Engineer: The target is the lysozyme inhibitor LprI N-terminal domain-containing protein from Azospirillum.

Target sequence: MRDRRKAILGGMVGVLLAGLGGPAAAQGAGACPKPQPLAVAEAGLRVHTQVMVRALMCKTVEEDRAAGRPTGRLEAPKGDTGRQAMDARQSAAMRAYAALTEHHRTRISGWEKDIIAKRGLGRFDRWRTEAASDIARREGRMSYGIDAEDFCESARGQVEALMRMSDGDLVKAVTDAWCVINPQPAKR

Starting minibinder: MSESEKKFLKKVIRNIVLDLKYFLKIDKINVEEIIDKVVEEIEKKGELPKDKNELKVIIYLVVRRYI

All structures and binding effects discussed here are computed predictions, not experimental measurements.

Does D19N, in the binder's first helix, weaken predicted binding?

Analyst: The starting design has no reliable placement on the target, so Asp19 has no contacts to assign. Yes, the mutant is predicted to be weaker, though its placement is uncertain too. No contacts explain the difference, and the starting design remains the parent sequence.

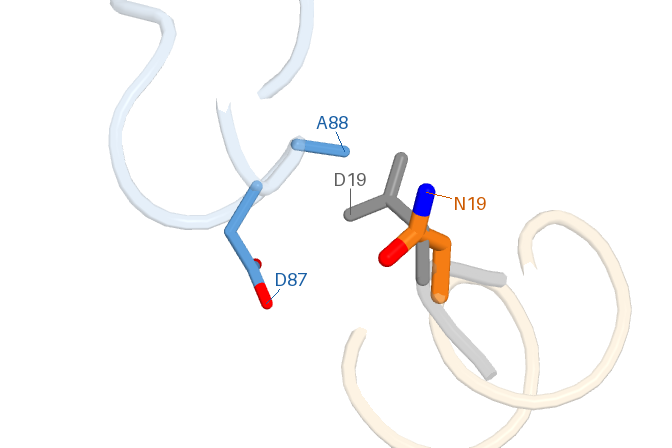
D19N near target Asp87 and Ala88, with the old binder overlaid on the new pose, the old side chain gray, the new one orange and target residues blue. Here and below, any dashes link polar atoms that lie close in one sampled model; the text follows the consensus of the predictions, so the two can differ.

Engineer: Say what D19F, at that same aspartate, does to the interaction.

Analyst: It tightens the modelled interaction greatly. The binder now has a defined position, with Phe19 against target Ala88, Arg89, Met94, Tyr97 and Ala98. This largely nonpolar patch probably suits an aromatic ring better than a small polar aspartate or asparagine. D19F enters the parent sequence.

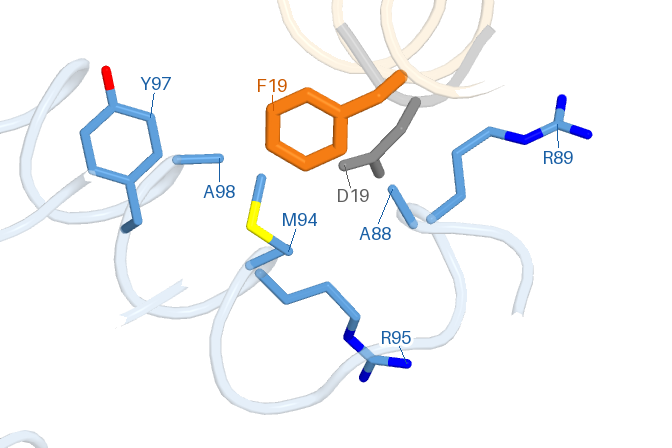
D19F among target Ala88, Arg89, Met94, Tyr97 and Ala98, with the old binder overlaid on the new pose.

Engineer: Binder Arg64, in helix 3, forms a salt bridge with target Glu112 but lies near the like charge of target Arg128. How does R64Y compare with the parent sequence?

Analyst: It falls far short in predicted affinity, and its placement becomes uncertain. Losing the salt bridge may cost more than relieving the repulsion gains, or the ring may fit poorly. Arg64 stays.

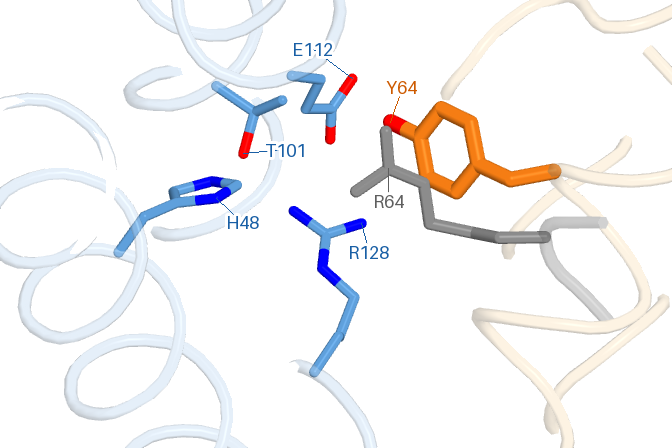
R64Y overlaid on the earlier pose, near target Glu112 and Arg128.

Engineer: Asp51, in a binder loop, only grazes target Pro77, Ala136 and Arg137. Is D51S tolerated?

Analyst: No, much of the predicted affinity is lost, along with any clear binding position. Such light contacts do not explain so large an effect, although aspartate might help shape the loop leading into helix 3. The mutation is dropped.

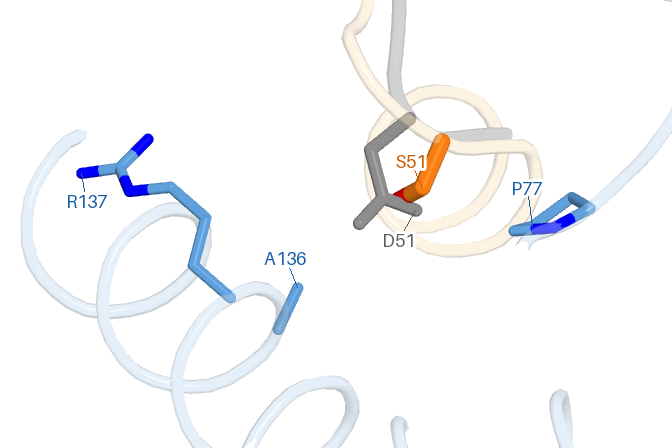
D51S beside target Pro77, Ala136 and Arg137.

Engineer: F19L+R64W changes both the binder's ring on the patch around target Met94 and its salt bridge to target Glu112. Does it make a weaker binder?

Analyst: Yes, far weaker in the prediction, with no settled pose. Leucine may fill the patch less fully, and tryptophan, like tyrosine, cannot form the salt bridge. Their effects cannot be separated here, and neither is kept.

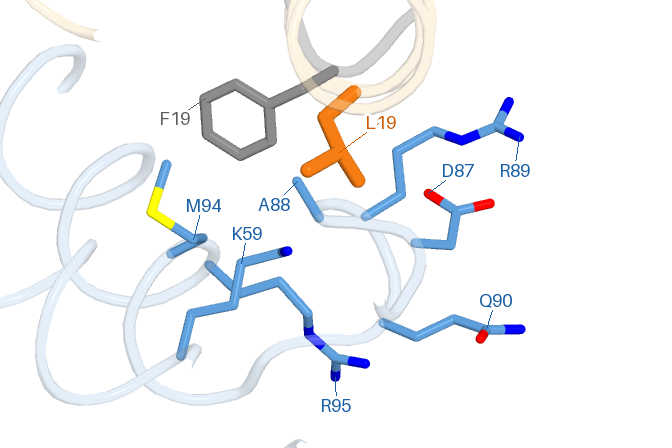
F19L overlaid on the earlier pose, near target Ala88, Arg89 and Met94.

Engineer: Binder Asn15, in helix 1, hydrogen-bonds to the backbone of target Met86 and Ala88. Binder Tyr60, in helix 3, rests against target Met52 and Tyr97, hydrogen-bonding to the latter. Say what N15D+Y60F does.

Analyst: It loosens the computed interaction sharply and leaves the binder without a dependable position. Each mutation removes a hydrogen-bond donor, so either or both could be responsible. The parent sequence stands.

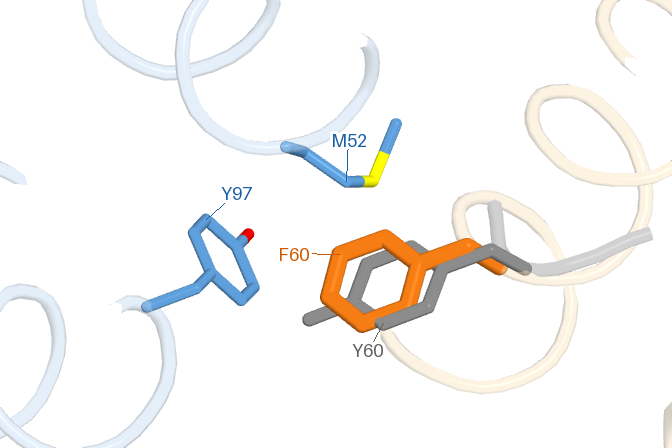
Y60F beside target Met52 and Tyr97.

Engineer: Val57, in the binder's third helix, touches target Met52, Val53 and Ala132. How does V57A compare with the parent sequence?

Analyst: It outperforms the parent in predicted affinity. Ala57 touches only target Met52, while target Tyr97 loses its packing with binder Phe19 and its hydrogen bond with binder Tyr60. Those losses do not explain a gain. Alanine may ease a tight fit, and it favors helices more than valine does. V57A is carried forward.

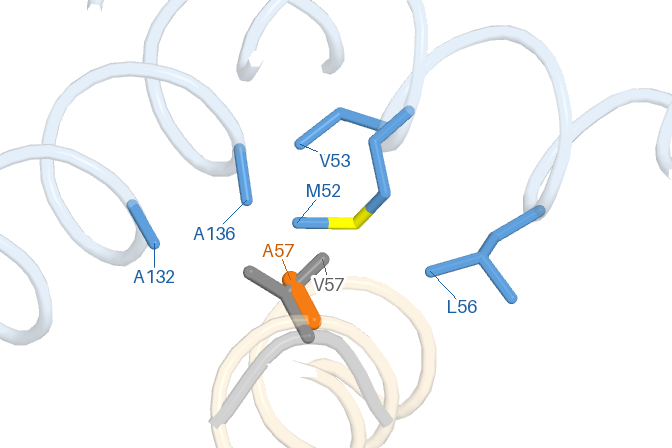
V57A near target Met52, Val53 and Ala132.

Engineer: Binder Asn15 still bonds to the backbone of target Met86 and Ala88, and also packs against that alanine. Is N15D tolerated on its own?

Analyst: No, predicted affinity drops steeply and no reliable pose remains. Asparagine's amide can donate hydrogen bonds to backbone carbonyls, whereas aspartate would face them with a negative charge. That mismatch is the likely cause, and Asn15 stays.

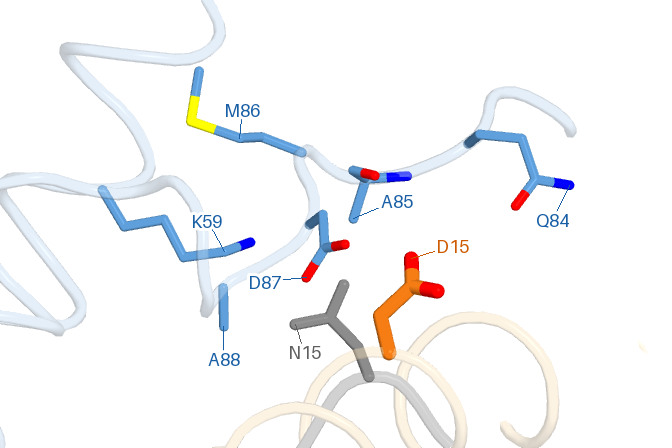
N15D overlaid on the earlier pose, near target Met86, Asp87 and Ala88.

Engineer: Binder Leu18, in helix 1, just brushes target Arg89, and binder Lys45, in helix 2, has no lasting target contact. Does L18V+K45P weaken binding?

Analyst: No, predicted binding is about unchanged. Val18 leans on target Arg89, binder Phe8 reaches target Thr81, and binder Arg65 gains hydrogen bonds to target Thr129 and the backbone of target Asp125. Meanwhile, binder Phe19 and Phe23 lose contact with target Ala98 and Arg95, respectively. The gains and losses may cancel, and neither mutation is kept.

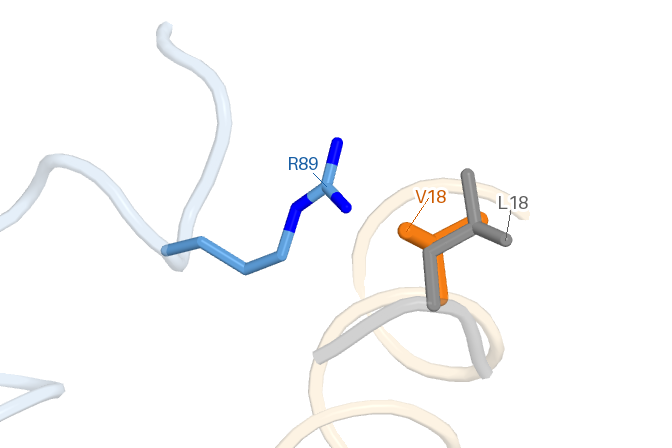
L18V beside target Arg89.

Engineer: Ser4, early in the binder's first helix, makes no consistent contact with the target. Say what S4E does.

Analyst: Nothing notable; the modelled interaction holds. Glu4 touches target Thr81, while binder Phe23 loses contact with target Arg95. An extra contact at this edge seems to be worth little, and the parent sequence keeps Ser4.

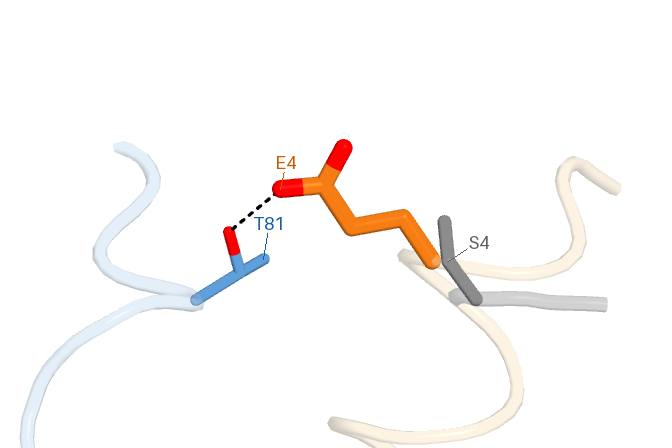
S4E beside target Thr81.

Engineer: Binder Ala57 sits against target Met52. How does A57R compare with the parent sequence?

Analyst: Its predicted affinity falls far below the parent's, and it cannot be placed with confidence. With alanine ahead of valine and arginine faring so poorly, the site probably has little room, especially for a long, charged side chain. Ala57 stays.

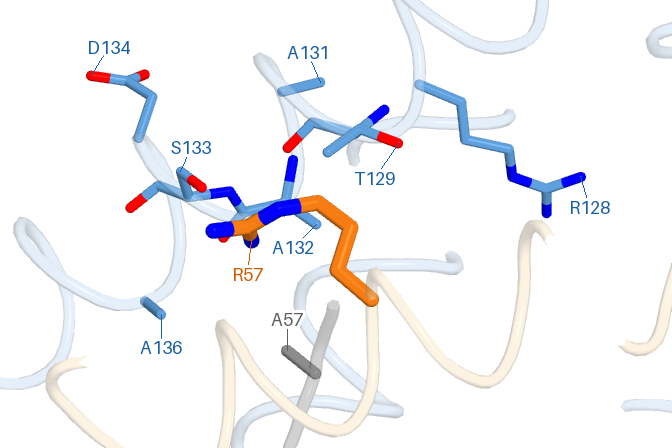
A57R overlaid on the earlier pose, near target Thr129, Ala132, Ser133 and Ala136.

Engineer: Binder Tyr60 still lies against target Met52 and Tyr97. Is Y60H tolerated?

Analyst: No, the expected loss of affinity is large, and the pose becomes uncertain. Histidine is smaller and more polar, so it probably covers those hydrophobic side chains less well. Tyr60 is retained.

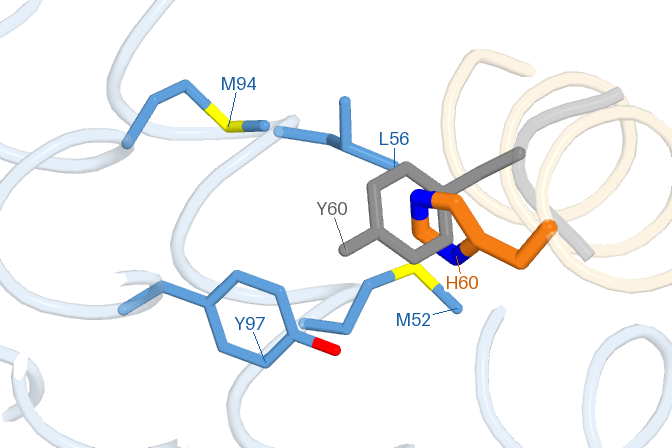
Y60H overlaid on the earlier pose, near target Met52, Leu56, Met94 and Tyr97.

Engineer: Binder Phe23, in helix 1, contacts target Arg89, Arg95 and Ala98, while binder Asn15 holds the target backbone at Met86 and Ala88. Does N15D+F23Y make a weaker binder?

Analyst: Yes, it is predicted to be much weaker, with no clear binding position. N15D alone is enough for such a loss, so this says little about the added hydroxyl at position 23. Neither mutation is kept.

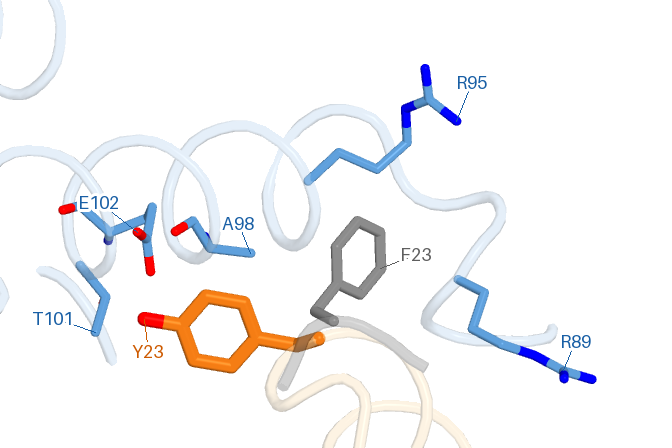
F23Y overlaid on the earlier pose, near target Arg89, Arg95 and Ala98.

Engineer: In the binder's third helix, Asn53 touches target Met57, and Arg65 packs against target Asp125 and forms a salt bridge with it. Say what N53Y+R65K does.

Analyst: It tightens the predicted interaction. Tyr53 spreads across target Leu56, Met57, Thr60, Pro77 and Tyr144 and hydrogen-bonds to that threonine. Lys65 preserves the packing and salt bridge, while binder Phe8 loses contact with target Asp80. The ring's broader coverage is a plausible reason, but neither mutation appears alone, so the gain belongs to the pair. Both join the parent sequence.

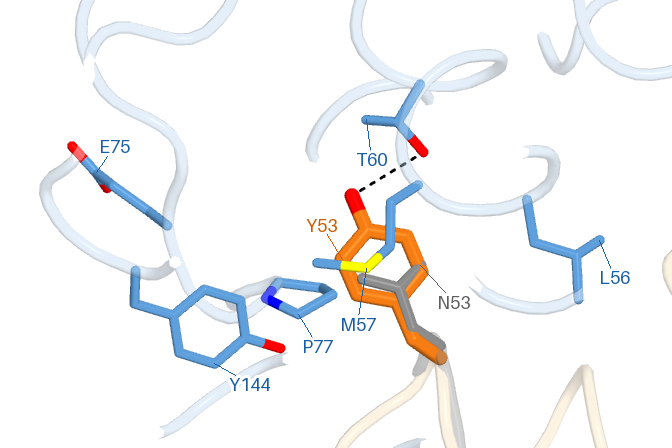
N53Y among target Leu56, Met57, Thr60, Pro77 and Tyr144.

Engineer: Binder Asp51 now rests on target Pro77 and hydrogen-bonds to target Tyr144. How does D51H compare with the parent sequence?

Analyst: It falls far short in computed affinity and has no dependable pose. Histidine may disrupt that hydrogen bond, but serine also fares badly in a parent that lacks the bond. A need for aspartate's charge or its influence on the loop would fit both results. Asp51 stays.

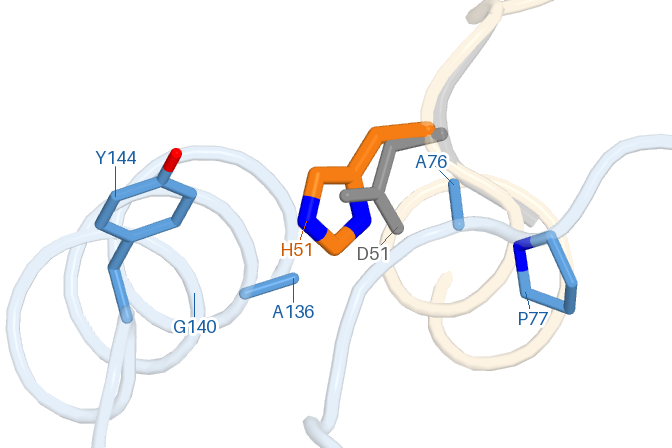
D51H near target Pro77 and Tyr144.

Engineer: Ile58, in the binder's third helix, contacts target Thr129. Is I58V tolerated?

Analyst: No, predicted affinity falls sharply. Val58 still touches target Thr129, though binder Lys52 loses contact with target Pro77. The contacts hardly account for the size of the loss; removing a methylene might alter how the helix sits. Ile58 is retained.

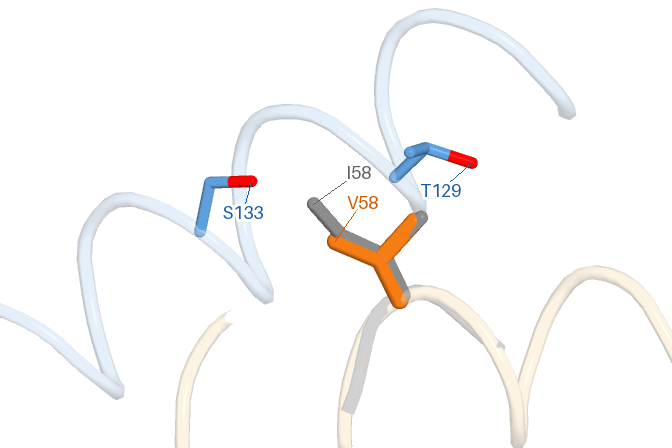
I58V beside target Thr129 and Ser133.

Engineer: In this parent sequence, binder Asn15 keeps its hydrogen bonds to the backbone of target Met86 and Ala88. Does N15D weaken binding here?

Analyst: Yes, modelled binding is far weaker, and the placement is again uncertain. The changes in helix 3 apparently cannot make up for replacing the amide with a charged group. Asn15 stays.

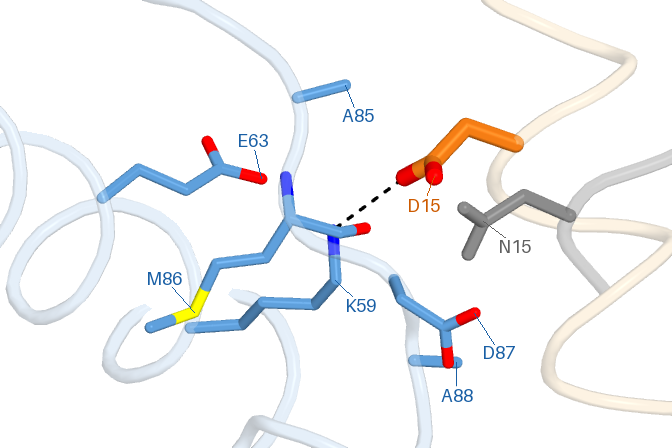
N15D near target Met86, Asp87 and Ala88.

Engineer: Which design comes out best overall?

Analyst: The one carrying D19F+N53Y+V57A+R65K. It is predicted to bind far better than the starting design, with a confidently modelled interface.

Final sequence: MSESEKKFLKKVIRNIVLFLKYFLKIDKINVEEIIDKVVEEIEKKGELPKDKYELKAIIYLVVRKYI

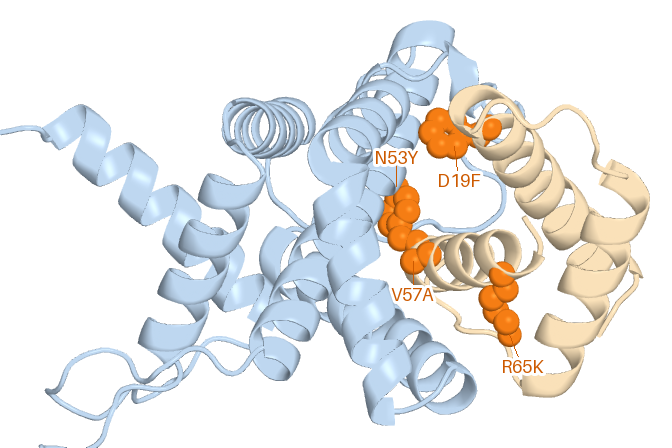
The whole final complex, with the target pale blue, the binder pale orange and side chains that differ from the start as orange spheres.

Engineer: What does this target want from a binder?

Analyst: On the binder's first helix, the predictions favor phenylalanine at 19, covering the patch around target Met94, and asparagine at 15, bonding to the target backbone. Binder Tyr22 and Phe23 extend the aromatic packing over target Arg89, Arg95 and Ala98, though their own contributions are not isolated.

On the third helix, they favor a small alanine at 57 against target Met52, with isoleucine at 58 and tyrosine at 60. Binder Leu61 also touches that methionine. A broadly packing tyrosine at 53 is favored together with lysine at 65, which pairs with target Asp125, and binder Glu54 adds a salt bridge to target Arg137. The predictions also support keeping the binder's loop Asp51 and its Arg64, although that arginine's salt bridge is not among the final contacts.

They argue against aspartate at 15, small polar residues at 19, serine or histidine at 51, a long charged side chain at 57, valine at 58, histidine at 60 and tyrosine at 64. Extra contacts alone are a poor guide: what the predictions favor is a side chain whose size and chemistry suit its site.